Biochemist: Which surface does the binder cover on this lipocalin-like domain-containing protein from Hyphomicrobiales?

The target is: MKPLIRKAAPVLLATAALAGVFMSTPSKLASASAVDGLLGSWRGGGTARYTSGSERLSCNAYYRGGGSSLGLSVICNSPTSKVHIRSNLRVSGNSVSGSWEERTYNAAGSASGSLTPGRLNIRISGTVNGSMTVNFTQSRQSVSISTTGTSLRGVSMSLSRSG

The starting minibinder is: MSEAEKVRKELVKVVEKLMKKYPEVKERYGDRLEEFKDDNDEFFLFYMVDIYEELKKLGVDDEDVKEFKRLIKEFKEVLDDEWLKQFFDL

The two are predicted to dock like this:
């Protein structure tokens, strides 16, 4: 039985969009390989941690992209809340940049960071500030999120491919 | 019943028919159909598009595949979501 915790504060996440540099070089293979590991549907669970306690999450994530762009949609549900995050990211070499929005609490902002084989690191800023780290293989993904200045302290998730 | 729910039910029927026709689609996506058919509209759409792209890789384009494509387009129009439209250019 999942613990029930009353909703205390909005929850956030990262996303981005915009302009990239076009390069026709062999480095495309390395960059494309890193993005390819994320693409598709993911499902699993996790924990949201608050100053007052914690609650279990059930999450779906979907990544779609091509070339230097990466779109992300994430929906997480808990006994007390639903979070729906969308992101448009541009990938250039190992750099990631763009925008994010959270549709339940109407939060938004910018995202920047890096993507290397098996690892995505993002700093988010805007309505809420924080960071997100994703470690992934072809079949598994773990997500760690930290936010500051809110009653939400962090989120941990473990996801598997769902199709 | 909403317009989206109506089109979703039609999509599920066509997908079930396609899975009977094309064992590779059933093998890859069949285990998750019960889970996805009641998912939120956005993730249901993602699942439908992934199946359609698999059918394209198989090189098949029969009447059921054509109907499936039409229904995906209709579902996308019913959702009327600008972000989703830029994702899926079928």
């Amino acid at each position: 039985m999942k613990p029930l915790i009353r909703k205390a504060a909005p929850v956030l996440l990262a996303t981005a969009a915009l302009a990239g540099v076009f390069m026709s070089t062999p480095s495309k293979l390395a960059s494309a390989s890193a993005v390819d590991g994320l693409l598709g549907s993911w499902r699993g669970g996790g924990t949201a941690r608050y100053t007052s306690g914690s609650e279990r999450l059930s999450c779906n994530a979907y990544y779609r992209g091509g070339g230097s762009s990466l779109g992300l949609s994430v929906i997480c549900n808990s006994p007390t809340s639903k979070v729906h995050i969308r992101s448009n990211l541009r990938v250039s070499g190992n750099s990631v940049s763009g925008s994010w929005e959270e549709r339940t609490y109407n939060a938004a902002g910018s995202a920047s960071g890096s993507l290397t084989p098996g690892r995505l690191n993002i700093r988010i800023s805007g309505t809420v500030n924080g960071s997100m780290t994703v470690n992934f293989t072809q079949s598994r993904q773990s997500v760690s999120i930290s936010t500051t200045g809110t009653s939400l302290r962090g989120v941990s998730m473990s996801l598997s491919r769902s199709g | 019943m909403s317009e989206a729910e109506k089109v979703r039910k039609e999509l599920v029927k066509v997908v079930e028919k396609l899975m009977k026709k094309y064992p590779e689609v059933k093998e890859r996506y069949g285990d998750r159909l019960e889970e996805f058919k009641d998912d939120n509209d956005e993730f249901f759409l993602f699942y439908m598009v992934d199946i359609y792209e698999e059918l394209k890789k198989l090189g098949v384009d029969d009447e059921d595949v054509k109907e499936f494509k039409r229904l995906i387009k209709e579902f996308k129009e019913v959702l009327d979501d600008e972000w989703l439209k830029q994702f899926f250019d079928l």

Structural biologist: It covers a face of β-strands, with small residues and a tyrosine bordered by arginines, plus the target's C-terminal tail. All structures and binding changes here are computational predictions, not observations.

Biochemist: What does D39V+E42S+V49W do to the binder?

Structural biologist: D39 forms a salt bridge with target R43, and V49 grazes target R64. E42 hydrogen-bonds to the target's S73 and H84 and pairs with its R86. Predicted affinity is much lower, with no reliable pose. Removing acids that face arginines probably costs something, though the bulky tryptophan could contribute.

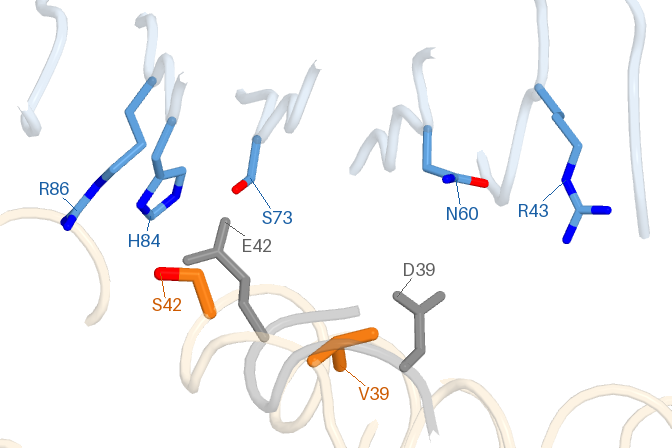
E42S and D39V near target R43, S73, H84 and R86, with old side chains gray, new ones orange and target residues blue. Throughout, dashed lines are the polar contacts of just the one model drawn; the text counts only contacts that most of the models share.

Biochemist: And R28V+F36Y+F46L+D81N?

Structural biologist: R28 has no steady contact, F36 rests on target S162, F46 on target Y62 and S73, and D81 pairs with target R86 and R103. The modelled interaction gets far weaker, and the binder's placement becomes uncertain. Lost charge or aromatic packing could be responsible.

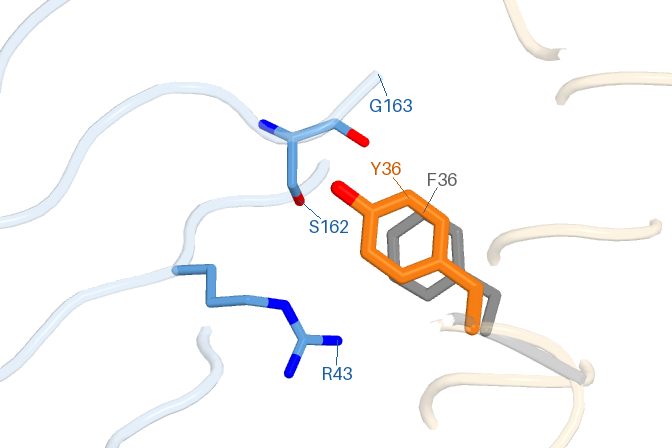
F36Y, laid onto the incumbent's pose, near target R43, S162 and G163.

Biochemist: What about R32K+E35Y+F46I+V49I?

Structural biologist: R32 lies against target S162 and E35 pairs with target R43; F46 and V49 sit as before. Predicted binding is essentially unchanged, so the start remains the incumbent. K32 keeps its contact, Y35 only brushes R43, I46 still meets target Y62, and I49 has no steady partner. New contacts, including binder Y47 to S162, may offset the losses.

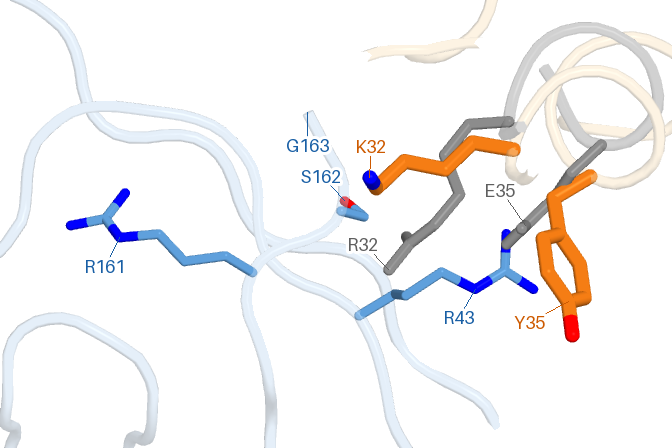
R32K and E35Y near target R43, S162 and G163.

Biochemist: How does D39Q+E42A+D50L fare?

Structural biologist: Alongside the acids facing target R43 and R86, this replaces D50, which packs against and hydrogen-bonds to target Y62. It comes out far behind in the prediction, without a trustworthy pose. Stripping these carboxylates plausibly leaves a basic, polar surface short of partners.

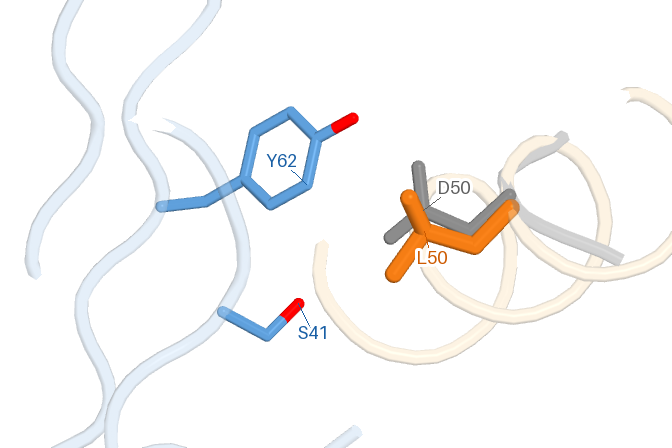
D50L, laid onto the incumbent's pose, near target S41 and Y62.

Biochemist: What happens with R32H+F43V+V49I+E53V?

Structural biologist: F43 spreads over the target's N60, A61, Y62, S73 and I75, and E53 pairs with its R64. R32 meets target S162, and V49 skims R64. Predicted affinity stays about level, and the incumbent stands. V43 reaches only N60, V53 loses the salt bridge, and H32 and I49 make glancing contacts. Gains elsewhere, such as binder E42 against I75, may compensate.

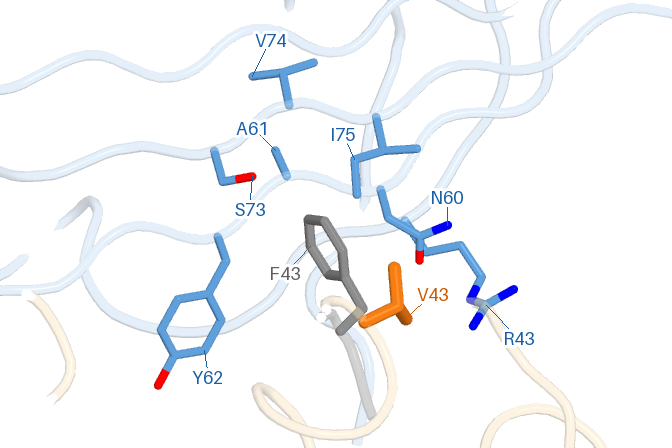
F43V near target N60, A61, Y62, S73 and I75.

Biochemist: Where does M19Y+V60K+F68L+E82P act?

Structural biologist: None of these binder residues steadily touches the target. Predicted binding is improved, and this becomes the incumbent. The new residues make no steady contact either, but binder F36 shifts to target N60, and binder Y47 and D50 reach target S41. Salt bridges from binder D39 to target R43 and binder D81 to target R103 disappear. The effect seems indirect, perhaps through helix packing, with no substitution isolated.

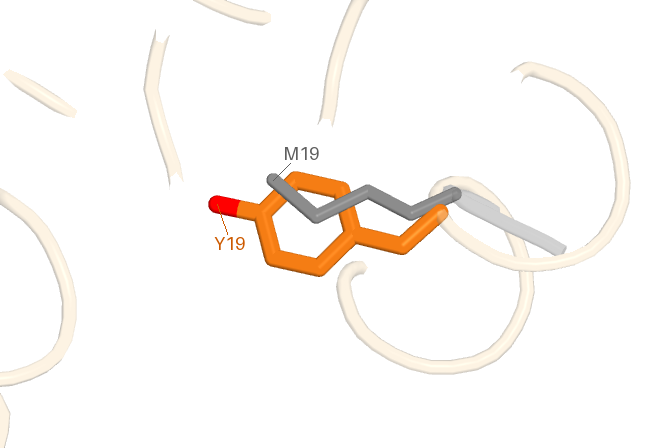
M19Y, with no target residue close enough to draw.

Biochemist: What does Y29H do alone?

Structural biologist: Y29 lies against the target's terminal G163. The modelled interaction is about as strong, so the substitution is not kept. Histidine preserves the contact, and binder R32 gains a hydrogen bond to target S41. Either ring apparently serves here.

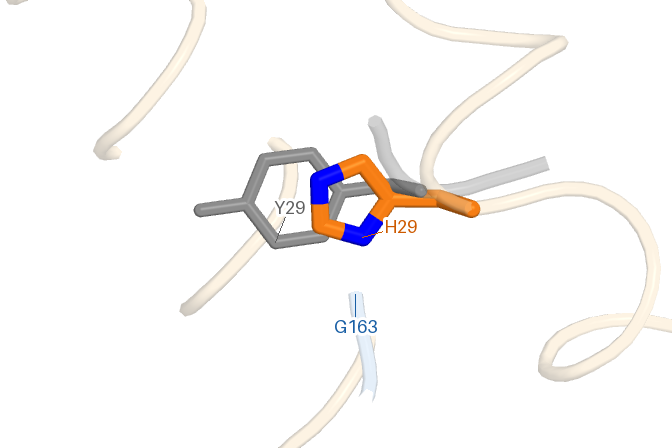
Y29H beside target G163.

Biochemist: And W83H?

Structural biologist: W83 packs against the target's L72, S73 and R86 and hydrogen-bonds to its N88. The substitution is expected to hurt. Histidine hydrogen-bonds to S73 and N88 and still meets R86, but loses L72. Polar bonds seemingly cannot replace the broad indole surface.

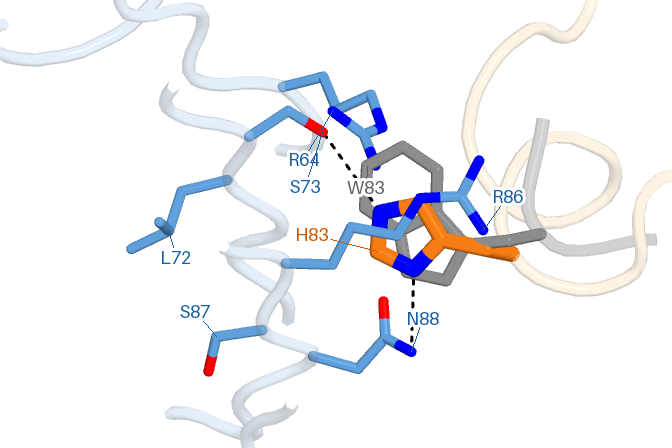
W83H near target L72, S73, R86 and N88.

Biochemist: How about W83Q?

Structural biologist: It replaces the same indole over target L72, S73 and R86. Predicted affinity is sharply lower, and no dependable pose emerges. Glutamine can hydrogen-bond but has no ring, which again suggests that flat packing matters most.

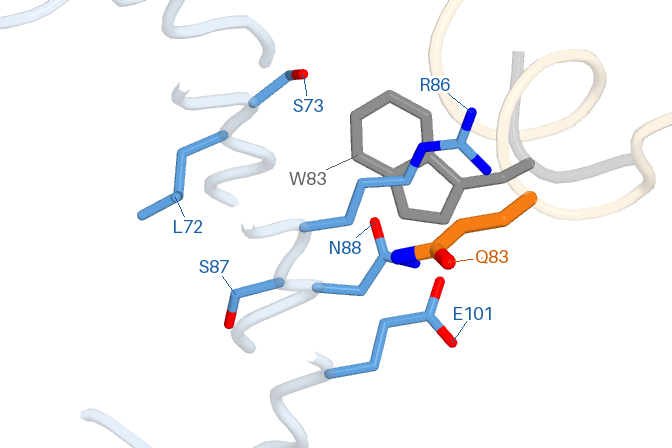
W83Q near target L72, S73, R86 and N88.

Biochemist: What comes of E42H+D50S+W83E+Q86S?

Structural biologist: E42 engages target S73, H84 and R86, and D50 engages target S41 and Y62. W83 covers its usual patch, while binder Q86 grazes target N88. Predicted binding is greatly reduced, leaving the docking unresolved. Losing the indole might suffice, judging from the single substitutions.

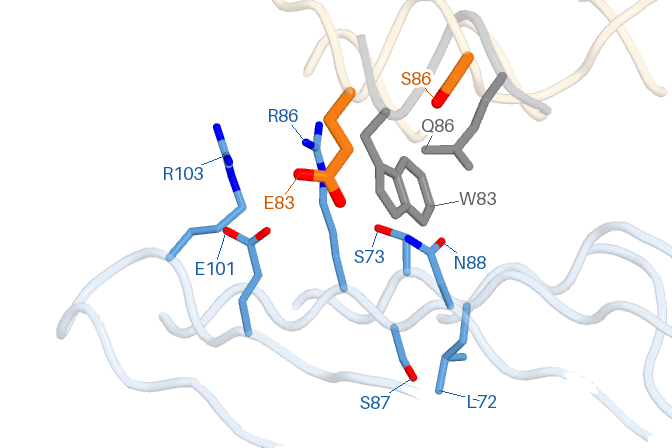
W83E and Q86S, laid onto the incumbent's pose, near target L72, S73, R86 and N88.

Biochemist: And R28M+Y29F+F36L+D81E?

Structural biologist: R28 and Y29 touch target G163, with R28 hydrogen-bonding to its backbone. F36 rests on target N60, and D81 pairs with target R86. The variant falls far behind in the prediction. F29 and E81 keep their contacts, but M28 loses the hydrogen bond and L36 has no steady partner. Those losses are the likeliest causes.

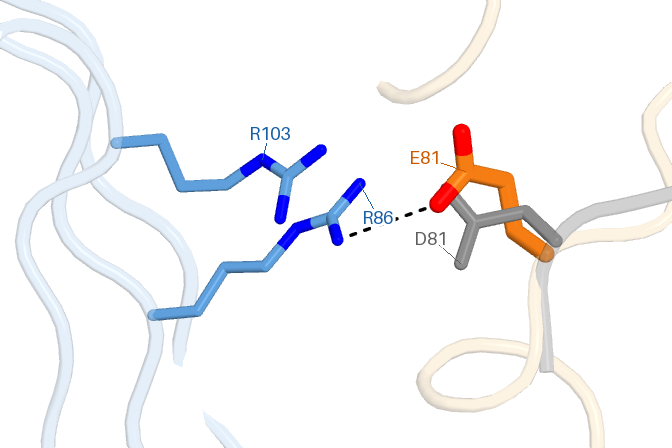
D81E near target R86 and R103.

Biochemist: What about Y29H+V49I+Q86M?

Structural biologist: Y29 sits on target G163, while V49 and Q86 skim target R64 and N88, respectively. Predicted affinity is higher, and all these substitutions enter the incumbent. The new side chains touch only lightly, yet binder F43 gains target V74, binder F87 gains target L70, and binder W83 switches its hydrogen bond from N88 to the backbone of target S87. Closer seating on the strands may explain it, despite lost contacts with target S41.

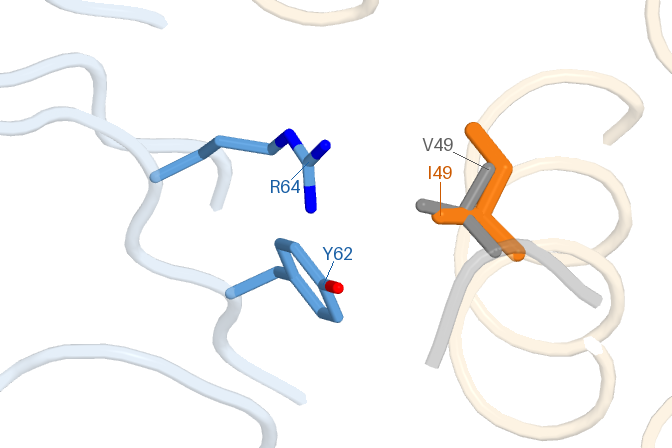
V49I near target Y62 and R64.

Biochemist: How does R28K+N40E+W83F+F88P compare?

Structural biologist: R28 meets target G163, N40 target I75, and F88 target Y62 and R64. W83 now spans the target's G71, L72, S73 and R86. The modelled interaction gets much weaker. E40 gains a salt bridge to target K82, but K28 barely reaches G163, F83 packs only against target R86 and N88, and P88 leaves Y62. Reduced aromatic coverage probably outweighs the new charge pair.

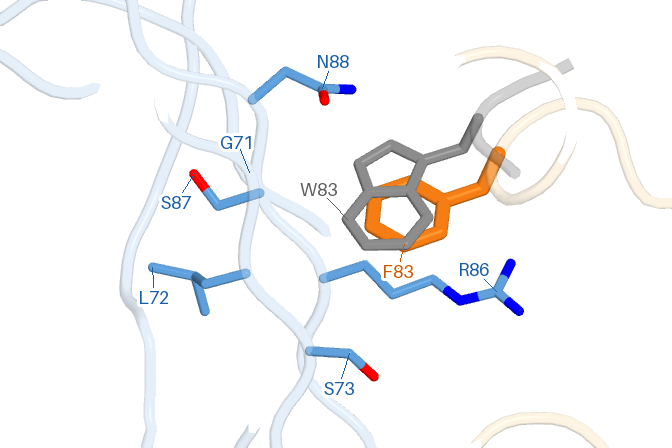
W83F near target G71, L72, S73, R86 and N88.

Biochemist: And E42Y+F46H+D50E+F87M?

Structural biologist: E42 holds target S73, H84 and R86, while F46 and D50 contact target Y62. F87 lies over the target's R64, L70, G71 and N88, with a backbone hydrogen bond to R64. The combination is expected to hurt badly, and no convincing pose remains. Polar bonds and packing change together, so the cause cannot be pinned down.

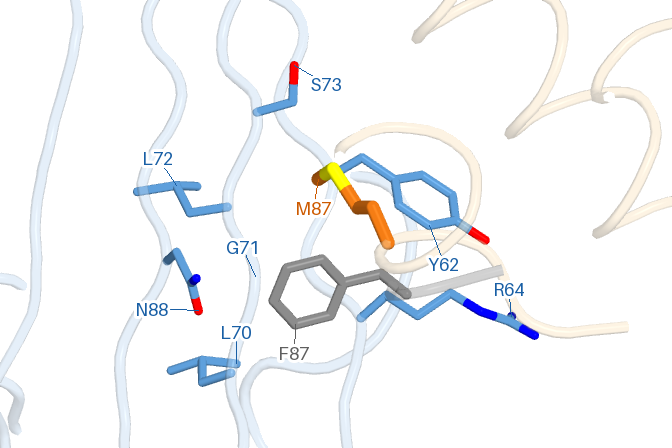
F87M, laid onto the incumbent's pose, near target R64, L70, G71 and N88.

Biochemist: What does D38E+N40K+Y47R bring?

Structural biologist: D38 has no steady partner, N40 touches target I75, and Y47 hydrogen-bonds to target N60. Predicted binding is strongly reduced. E38 stays out of contact and R47 bonds to target S162, while K40 lands beside target K82. Binder D31 also loses a salt bridge to target R43. Added positive charge probably suits this basic face poorly.

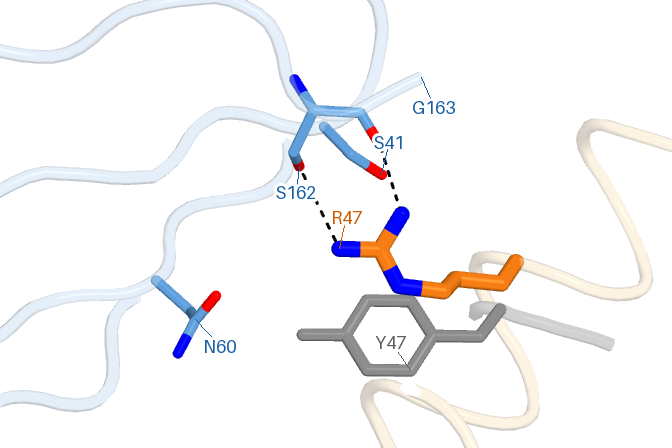
Y47R near target S41, N60 and S162.

Biochemist: What happens with H29M+E53I+F88L?

Structural biologist: H29 brushes target G163, E53 pairs with target R64, and F88 packs against both R64 and target Y62. Predicted affinity is far lower. All the replacements make only slight contact. Since E53V was tolerated in an earlier combination, losing the F88 ring is the stronger suspect, though it is not isolated.

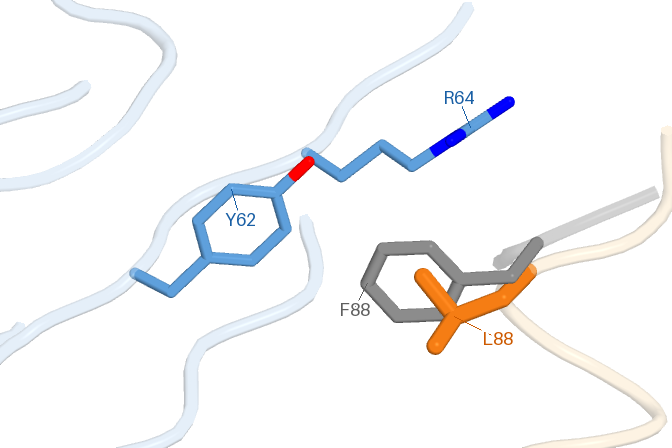
F88L near target Y62 and R64.

Biochemist: And R28N+N40T+L84V?

Structural biologist: R28 rests on target G163, N40 on target I75, and L84 just reaches target R86. It comes out well behind in the prediction, by a large margin and with no settled pose. These modest contacts hardly explain that; β-branched threonine and valine might disturb the binder's own fold.

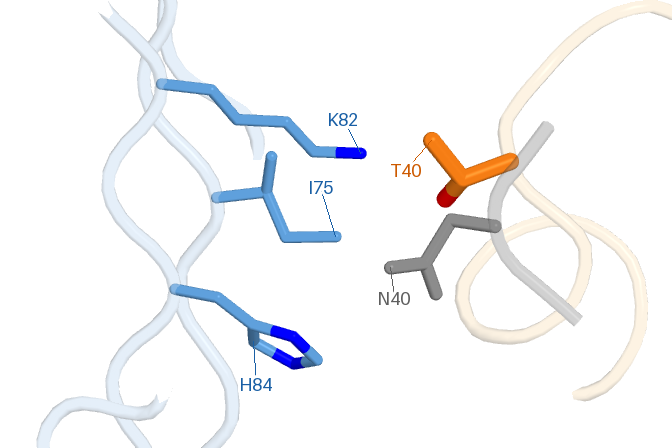
N40T near target I75, K82 and H84.

Biochemist: What does Y47L do?

Structural biologist: Y47 hydrogen-bonds to target N60. Predicted binding is greatly improved, making this the incumbent. Leucine has no steady target contact, and binder N40 loses target I75, so the contacts do not explain the gain. Leucine may fit the binder's helix better, or spare the interface an awkward polar ring.

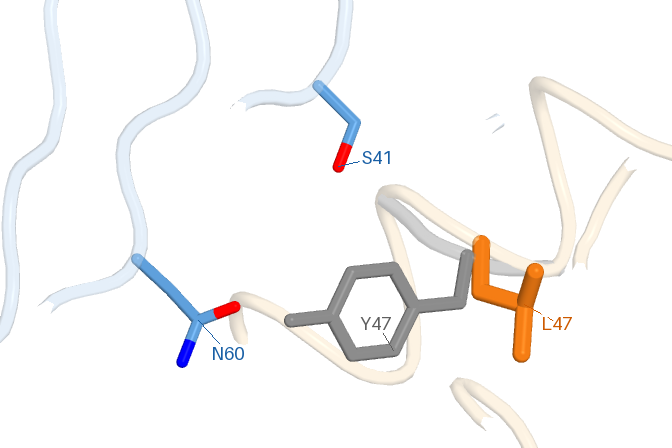
Y47L near target S41 and N60.

Biochemist: Which design is best overall?

Structural biologist: That one, far ahead of the start in the prediction and with a confidently modelled interface. It carries M19Y+Y29H+Y47L+V49I+V60K+F68L+E82P+Q86M.

Its sequence is: MSEAEKVRKELVKVVEKLYKKYPEVKERHGDRLEEFKDDNDEFFLFLMIDIYEELKKLGKDDEDVKELKRLIKEFKEVLDDPWLKMFFDL

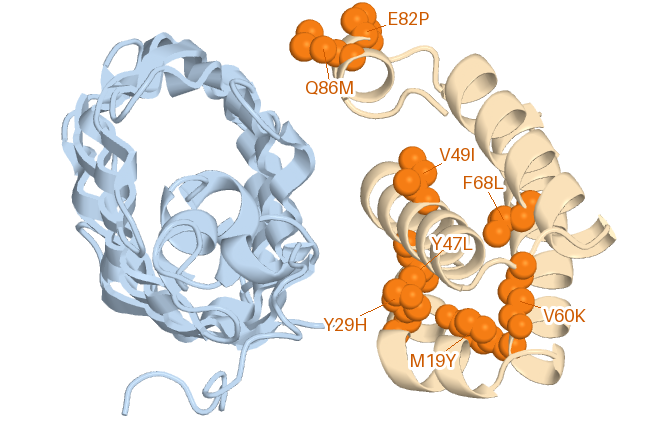
The final complex, with the target pale blue, the binder pale orange and side chains that differ from the start as orange spheres.

Biochemist: So what does this target want from a binder?

Structural biologist: The predictions favor aromatic rings across the strands, edged by acids. Binder W83, over target G71, L72, S73 and R86, has the clearest support. Binder F43, F46, F87 and F88 cover the area around target Y62 and R64, although smaller hydrophobic residues at 43 and 46 are tolerated in some combinations.

Among the acids, binder E42 engages target S73, H84 and R86, and D50 bonds to target Y62. Every variant replacing either is predicted to bind much more weakly, though always alongside other substitutions. Binder D31 and E35 pair with target R43, D39 with target K82, E53 with target R64, and D81 with target R86.

The predictions argue against shrinking binder W83, removing several acids together, or placing positive charge beside target K82. They favor leucine over tyrosine at binder position 47, and more generally keeping the main contacts while adjusting residues around and behind them.